The target is a PPPDE domain-containing protein from Eurotiomycetidae.

Target sequence: MPPTVKLHVAIYRSGVYKHWSLFVEGATDSEKIILHAVGYSTRYRFEMQNSNARQSKSLVELVYLCDVPAFKVEAIKDTAKNAVIHNEFAGYNCQDYVLELLDDLEAEGIIDRGDATYAANKASVKGKQEGLA

Starting nanobody, numbered sequentially from its first residue: EVQLVESGGGLVQPGGSLRLSCAASGYTLSDYIVGWYRQAPGKGREFVAAILSTGAIKYADSVKGRFTISRDNSKNTVYLQMNSLRAEDTAVYYCAARHARTGGPLYWGQGTQVTVSS

In silico complex, binder last:
């Protein structure tokens, strides 16, 4: 069986709303990657970091999503880098980025949207979204 | 090419209500982030509200609790219900849309005038 990595949504203490990232967890420290939008309203930018979310002092929660084949990690990075950041909308934030990135990964076939465990885990993440009207 | 047509503007007294519509042709609006902006005389355009393709809804602080954005996919239309209107809400209101996944250009409607006056 090909090796896999775990995908999580990492949730951190931050200002008014919690900060979210997609955490790609491979076996070694060099295989641990954070993908997120950083900044503030209308000034978000993509960042990728080799970092272990489990070691962050501000981490509140890791929400496991699914396993993906390790050979797809470069495609995940590319999708995250190319994901649209909607600074034209003042309410757009890092939580929106992560949820839209998940939709992009599903559309690319990297994540199986039909998997019942993944679907439940994604619903749990969506239920934690803040700033909704 | 996406074409957006706003309607529903008009003259209303303070405390009144209006419902703006943004109808799209050419593309399915549920694939887009759709937002409302407004521009008062002598000012830049300011963000009012948006509905994301994920279903998430965002409001400017100045309109929270008074305005409600919604989408009717069967009519390919986004609405802005404006309640408890104030003089400072007077502006030309613009619908704007951008494809959520691929990005590209931000499409604008022609604008609809909202005037809140005694």
């Amino acid at each position: 069986m090909p090796p896999t990595v775990k995908l999580h949504v990492a949730i951190y203490r931050s200002g008014v709303y919690k900060h979210w990232s997609l955490f790609v967890e491979g076996a070694t420290d060099s295989e641990k990657i954070i993908l997120h939008a950083v900044g503030y309203s209308t000034r978000y930018r993509f960042e990728m970091q080799n970092s272990n979310a489990r070691q962050s002092k501000s981490l509140v929660e890791l929400v496991y999503l699914c396993d993906v084949p390790a050979f797809k990690v470069e495609a995940i990075k590319d999708t995250a880098k190319n994901a649209v950041i909607h600074n034209e909308f003042a309410g757009y934030n890092c939580q929106d980025y992560v949820l839209e990135l998940l939709d992009d990964l599903e559309a690319e076939g990297i994540i199986d949207r039909g998997d019942a465990t993944y679907a439940a885990n994604k619903a749990s993440v969506k239920g934690k979204q803040e700033g909704l009207a | 090419e996406v074409q957006l047509v706003e309607s529903g503007g008009g003259l209303v007294q303070p405390g009144g209500s209006l419902r703006l519509s943004c109808a799209a042709s050419g593309y399915t609006l549920s694939d887009y982030i759709v937002g409302w902006y407004r521009q008062a005389p002598g000012k830049g355009r300011e963000f009012v509200a948006a509905i994301l393709s994920t279903g998430a809804i965002k409001y400017a602080d100045s309109v929270k609790g008074r305005f409600t954005i919604s989408r009717d996919n069967s009519k390919n239309t986004v609405y802005l219900q404006m309640n408890s209107l104030r003089a400072e809400d007077t502006a030309v209101y613009y619908c704007a849309a951008r494809h959520a996944r691929t990005g590209g250009p931000l499409y604008w409607g022609q604008g609809t005038q909202v005037t809140v006056s005694s």

Every structure here is modelled, and whether a mutation strengthens, weakens or preserves binding is judged by computation, not measured.

### Candidate 1: positions 98 and 103

The parent is the starting design. In its CDR3, Arg98 packs against the target's His86 and Glu88 and forms a salt bridge with Glu88, while Gly103 only grazes the target's Val84. What do Arg98→Lys and Gly103→Arg do together?

Prediction: The candidate is superior by the score, and both mutations are carried forward. Lys98 keeps the packing and the salt bridge. Arg103 now reaches the neighbourhood of the target's Lys81, Asn82, Ala83 and Val84, though only lightly. Elsewhere, Thr54 gains a backbone hydrogen bond to Lys126, and Arg101 loses its packing on Ala107. The added reach of a long side chain in place of glycine may help, but the two mutations are not separated.

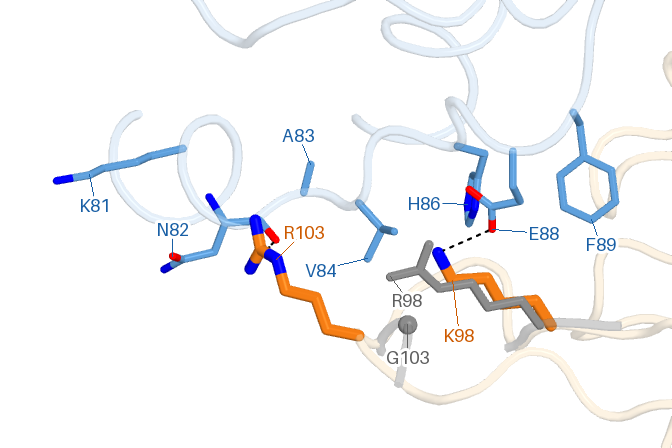
Arg98→Lys and Gly103→Arg in close-up, old side chains gray and new ones orange, with the target's Lys81, Asn82, Ala83, Val84, His86, Glu88 and Phe89 in blue. Each close-up shows one of several predicted models, with close polar atoms joined by dashes; a bond that most other predictions lack is treated as absent in the text.

### Candidate 2: position 52

In CDR2 of the parent, Leu52 packs against the target's Asp96. How does Leu52→Phe change the interface?

Prediction: The modelled interface improves, and Phe52 joins the parent. The new side chain packs on the target's Tyr92 instead of Asp96, and Lys98 gains a hydrogen bond to His86. A likely reason is that an aromatic ring finds a better partner in another aromatic residue than leucine finds in a charged aspartate.

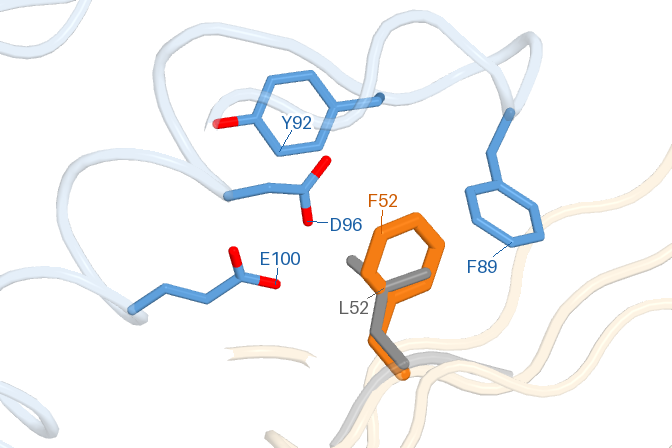
Leu52→Phe in close-up, with the target's Phe89, Tyr92, Asp96 and Glu100.

### Candidate 3: positions 56, 57 and 58

Three neighbours in CDR2 change at once: Ala56→Ser, Ile57→Thr and Lys58→Arg. In the parent, Ala56 lightly touches the target's Asp96, Gln129 and Leu132, and Ile57 lightly touches Gly131, Leu132 and Ala133. Lys58 does more: it packs on Gly91, hydrogen-bonds to that residue's backbone and forms a salt bridge with Asp96. Does the trio help?

Prediction: Predicted affinity decreases, so the parent stays as it is. Yet Ser56 gains a hydrogen bond to Gln129, Thr57 keeps its light contacts, and Arg58 retains the lysine's interactions while adding hydrogen bonds to Asn93 and the backbone of Glu130. The contacts do not explain the result, and the three mutations cannot be told apart here.

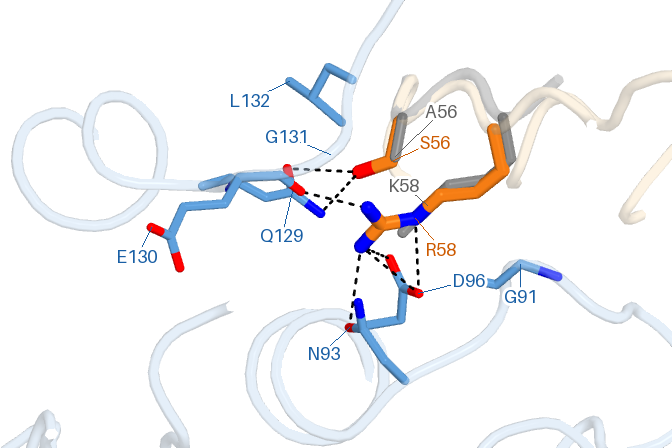
Ala56→Ser and Lys58→Arg in close-up, with the target's Gly91, Asn93, Asp96, Gln129, Glu130, Gly131 and Leu132.

### Candidate 4: positions 33 and 58

Ile33, in CDR1 of the parent, packs on the target's His86 and Phe89. Lys58 holds Gly91 and Asp96 as before. What follows from Ile33→Val with Lys58→Arg?

Prediction: This pair is inferior by the score and is not kept. Val33 still packs on His86 and Phe89. Arg58 keeps the salt bridge with Asp96 and adds hydrogen bonds to Asn93 and to the backbones of Glu130 and Gly131. Away from both positions, Lys98 loses its hydrogen bond to His86, which may account for part of the drop.

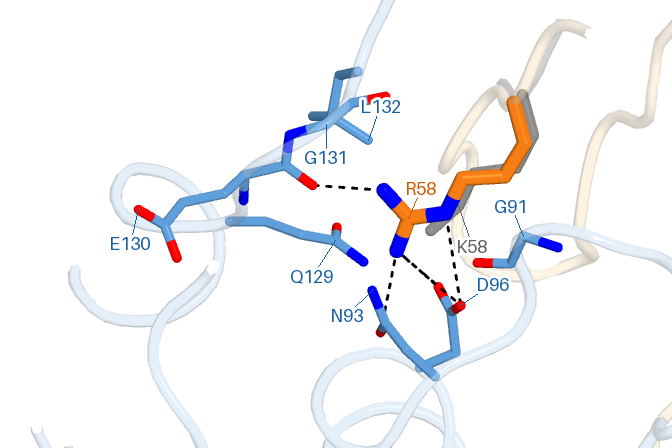
Lys58→Arg in close-up, with the target's Gly91, Asn93, Asp96, Gln129, Glu130, Gly131 and Leu132.

### Candidate 5: position 59

Tyr59, at the end of the parent's CDR2 contact stretch, packs on the target's Ala133. Is Tyr59→Val a gain or a loss?

Prediction: The mutation is predicted to boost binding, and Val59 enters the parent. Valine packs on the same alanine, and the neighbouring Ile57 now shares a backbone-to-backbone hydrogen bond with Ala133. A compact, greasy side chain may simply suit a small alanine better than a large ring does.

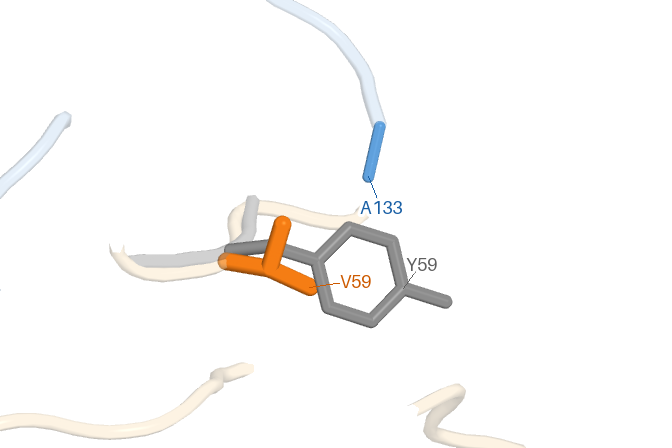
Tyr59→Val in close-up, with the target's Ala133.

### Candidate 6: positions 57, 58 and 106

In the parent, Ile57 packs on Ala133 and holds its backbone hydrogen bond there. Lys58 packs on Gly91 and Leu132, bonds to the Gly91 backbone and pairs with Asp96. In CDR3, Leu106 packs on the target's Glu88 and Phe89. How do Ile57→Val, Lys58→Arg and Leu106→Asp fare together?

Prediction: The modelled interface deteriorates severely, and none of the three is kept. The model no longer places the binder reliably, so there are no new contacts to read. One plausible contributor is Asp106, which swaps a greasy side chain for a negative charge beside the negative Glu88, but the combination does not prove it.

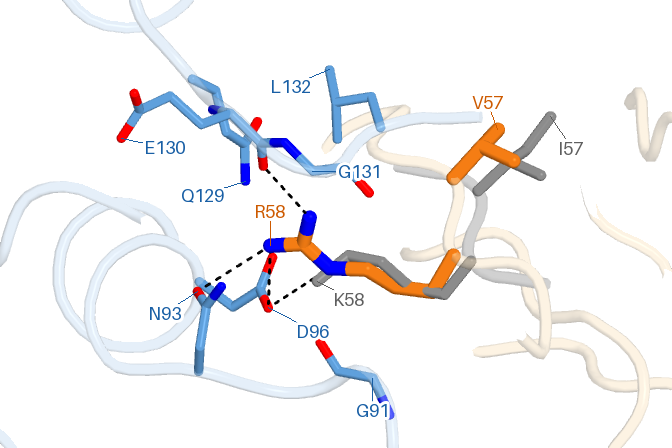
Ile57→Val and Lys58→Arg in close-up, with the target's Gly91, Asn93, Asp96, Gln129, Glu130, Gly131 and Leu132.

### Candidate 7: position 58

Now Lys58→Arg stands alone. The parent's lysine packs on Gly91 and Leu132, hydrogen-bonds to the Gly91 backbone and forms a salt bridge with Asp96. Does a different positive side chain do as well?

Prediction: Binding is predicted to diminish, and Lys58 remains. Arg58 preserves the salt bridge and adds hydrogen bonds to Asn93 and to the backbones of Glu130 and Gly131, but its packing on Leu132 disappears. That loss may matter, though the contacts as a whole would not have foretold this outcome.

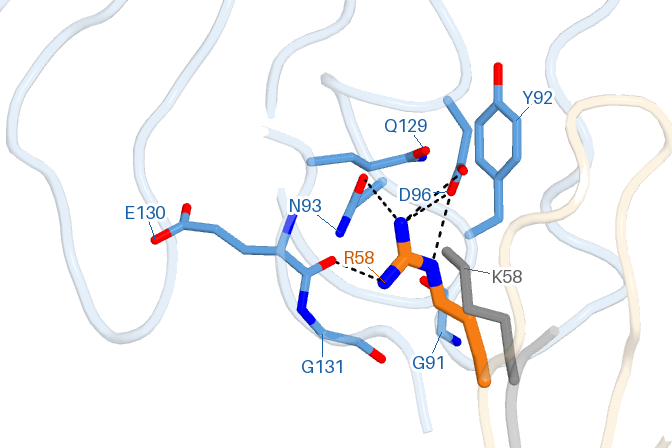
Lys58→Arg in close-up, with the target's Gly91, Tyr92, Asn93, Asp96, Gln129, Glu130 and Gly131.

### Candidate 8: positions 52 and 98

Phe52 of the parent packs on the target's Tyr92. Lys98 packs on His86, Glu88 and Phe89, hydrogen-bonds to His86 and forms a salt bridge with Glu88. What happens with Phe52→Ile and Lys98→Ile?

Prediction: By the score, the double change is far inferior, and the parent is unchanged. No trustworthy placement of the binder comes out of the model. Isoleucine carries no charge, so it cannot replace the salt bridge to Glu88, a probable part of the cause. How much the loss of the ring at position 52 adds is unknown.

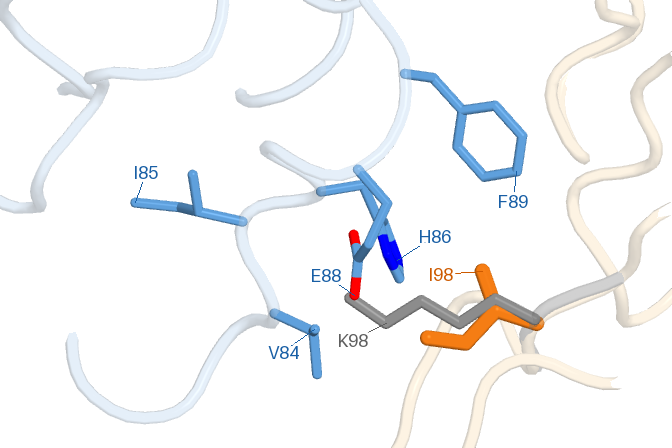
Lys98→Ile in close-up, with the target's Val84, Ile85, His86, Glu88 and Phe89.

### Candidate 9: position 56

Ala56 in the parent's CDR2 makes only light contact with the target's Asp96, Gln129 and Leu132. Would Ala56→Leu make more of this spot?

Prediction: Predicted affinity decreases sharply, and Ala56 stays. The model loses confidence in how the binder sits, leaving no contacts to compare. Leucine is much bulkier than alanine, so a lack of room is a reasonable inference.

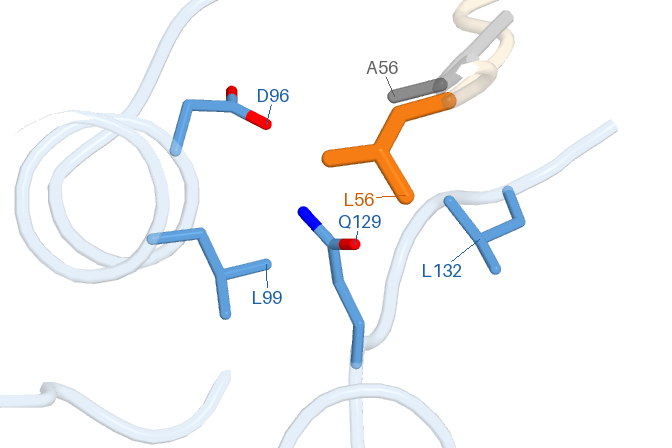
Ala56→Leu in close-up, with the target's Asp96, Leu99, Gln129 and Leu132.

### Candidate 10: position 54

Thr54, also in CDR2, lightly touches the target's Glu100, Asp103 and Lys126. What does Thr54→Asn do?

Prediction: The candidate is inferior by the score, and the parent keeps threonine. Asn54 retains only a slight contact with Asp103, losing touch with Glu100 and Lys126. The thinner contact is the likeliest explanation.

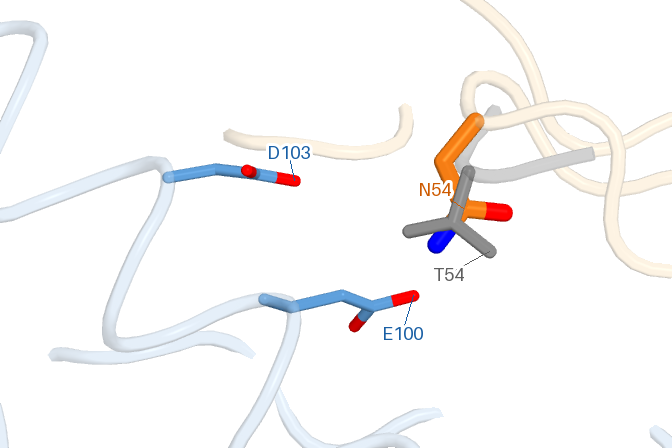
Thr54→Asn in close-up, with the target's Glu100 and Asp103.

### Candidate 11: positions 54, 103 and 106

The parent's Thr54 makes its light contacts with Glu100, Asp103 and Lys126. Arg103 hydrogen-bonds to the backbone of the target's Asn82, and Leu106 packs on Glu88 and Phe89. What is the effect of Thr54→Ser, Arg103→Ile and Leu106→Ile?

Prediction: Together they are predicted to diminish binding greatly, and all three are dropped. Ser54 touches only Lys126, Ile103 merely brushes Val84, and Ile106 packs on Glu88 but no longer on Phe89. Lys98 also loses its hydrogen bond to His86. Isoleucine's side chain cannot hydrogen-bond, which fits the loss at Asn82, but no single mutation can be blamed.

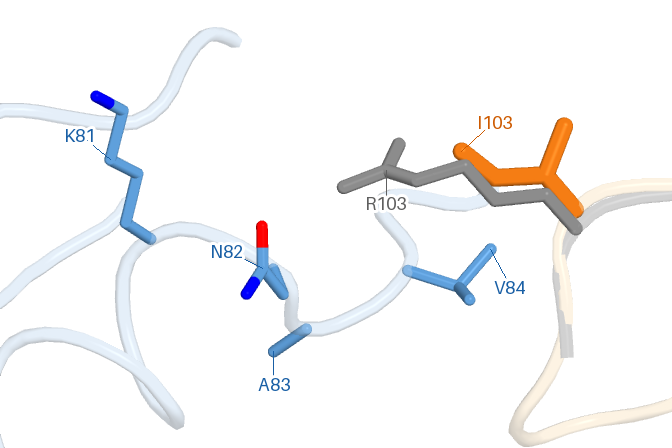
Arg103→Ile in close-up, with the target's Lys81, Asn82, Ala83 and Val84.

### Candidate 12: position 57

In the parent, Ile57 packs on the target's Ala133 and shares a backbone-to-backbone hydrogen bond with it. What does Ile57→Thr do by itself?

Prediction: The modelled interface improves, and Thr57 is carried forward. The backbone hydrogen bond survives while the side-chain packing goes, and Thr54 now packs on the target's Leu99. Perhaps the smaller, more polar threonine lets the neighbouring loop settle better, but this is tentative.

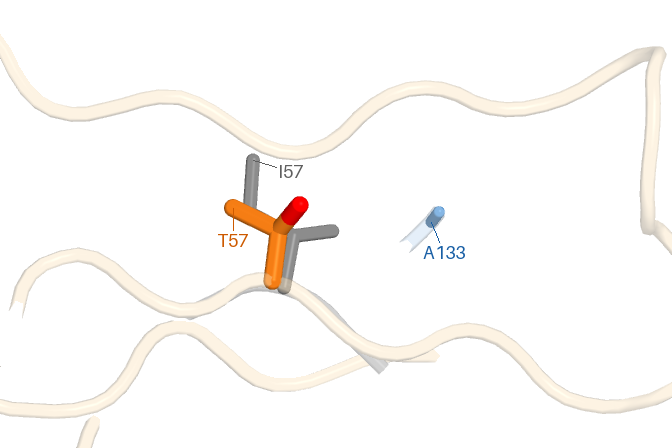
Ile57→Thr in close-up, with the target's Ala133.

### Candidate 13: positions 101, 102 and 103

Three consecutive CDR3 residues change. In the parent, Arg101 forms a salt bridge with the target's Asp104, Thr102 grazes Val84, and Arg103 hydrogen-bonds to the Asn82 backbone. How do Arg101→Tyr, Thr102→Asn and Arg103→Lys perform?

Prediction: Predicted affinity increases, and the parent takes on all three. Tyr101 packs on Glu100 and Asp103 and hydrogen-bonds to Asp103. Asn102 still grazes Val84, and Lys103 has only light contact with Asn82 and Val84. Lys98 gains a hydrogen bond to the backbone of Ile85. Tyrosine can both pack and hydrogen-bond, which may outweigh the lost salt bridge, though the trio is never split.

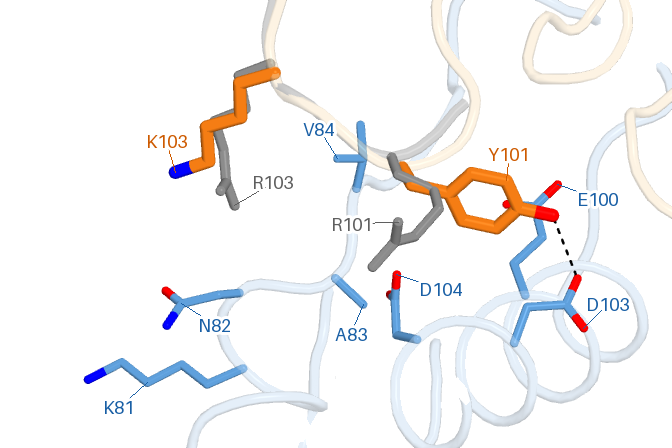
Arg101→Tyr and Arg103→Lys in close-up, with the target's Lys81, Asn82, Ala83, Val84, Glu100, Asp103 and Asp104.

### Candidate 14: position 35

Gly35, at the end of CDR1, has slight contact with the target's Phe89. Can Gly35→Met build on it?

Prediction: The mutation is far inferior by the score, and glycine is retained. The binder's placement becomes unreliable in the model. Methionine puts a long side chain where there was none, so crowding is a sensible guess.

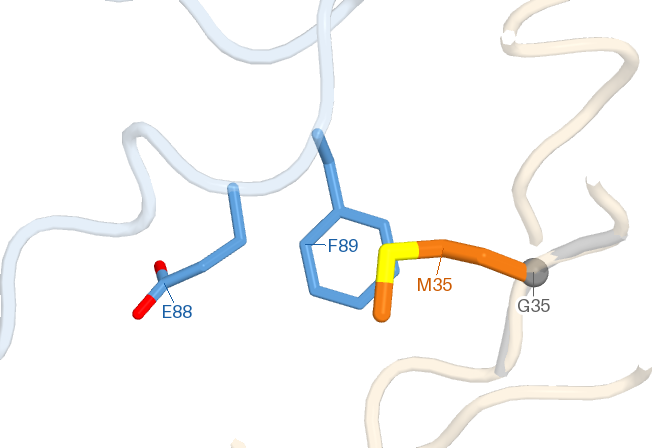
Gly35→Met, laid onto the earlier design's pose, with the target's Glu88 and Phe89.

### Candidate 15: positions 35, 54 and 100

In the parent, Gly35 lightly meets Phe89, Thr54 packs on Leu99 and makes a backbone hydrogen bond to Lys126, and Ala100 in CDR3 makes a backbone hydrogen bond to the target's His86. What do Gly35→Val, Thr54→Arg and Ala100→Asp do?

Prediction: Binding is predicted to diminish greatly, and the parent stands. Again the model gives no dependable placement. Added bulk at position 35 may contribute, as methionine alone fares badly there, but the shares of the other two mutations remain unknown.

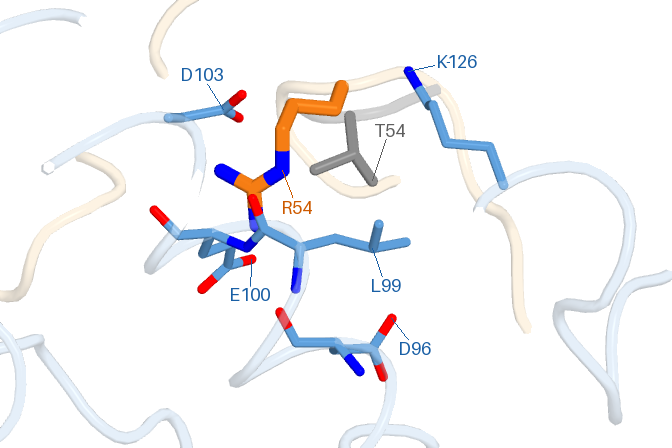
Thr54→Arg, laid onto the earlier design's pose, with the target's Asp96, Leu99, Glu100, Asp103 and Lys126.

### The overall best

Candidate 13 is the best design overall and is predicted to be far better than the start. It carries Phe52, Thr57, Val59, Lys98, Tyr101, Asn102 and Lys103.

Final sequence: EVQLVESGGGLVQPGGSLRLSCAASGYTLSDYIVGWYRQAPGKGREFVAAIFSTGATKVADSVKGRFTISRDNSKNTVYLQMNSLRAEDTAVYYCAAKHAYNKGPLYWGQGTQVTVSS

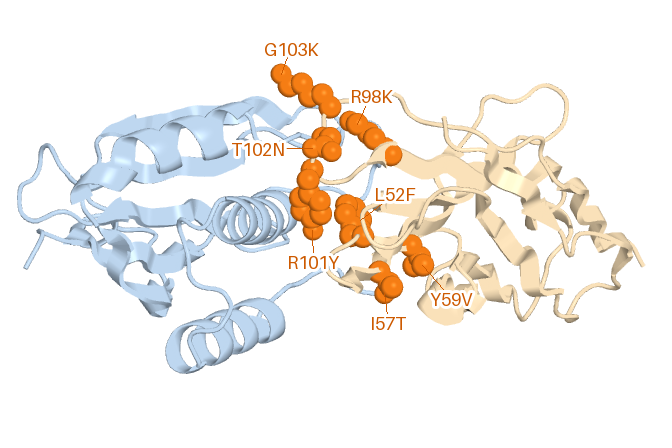
The whole final complex, target pale blue and binder pale orange, with the side chains that differ from the start shown as orange spheres.

### What this target wants from a binder

The predictions favor positive side chains facing the target's acids. Lys58 serves Asp96, and arginine scores worse there even alone, despite keeping the charge. Lys98 serves Glu88 and His86; its replacement by isoleucine fails badly, though only alongside a change at 52.

They also favor an aromatic residue at 52, near Tyr92, and a greasy one at 106, against Glu88 and Phe89. Aspartate and isoleucine at 106 appear only in failing combinations. Tyr101, beside Glu100 and Asp103, looks useful, but arrives with two other mutations. Ile33, Tyr37 and Phe47 cover Phe89 and Ala90; the last two are never varied, and valine at 33 is tried only alongside the unfavorable Arg58.

Near Ala133, modest side chains do well: Val59 and Thr57 each score better alone. Thr54 is best left, since asparagine alone is worse and serine and arginine occur only in losing groups.

What to avoid most clearly is bulk at 56 and 35, where leucine and methionine, each alone, are strongly unfavorable. A final caution is that added hydrogen bonds do not guarantee a better prediction, as Arg58 shows.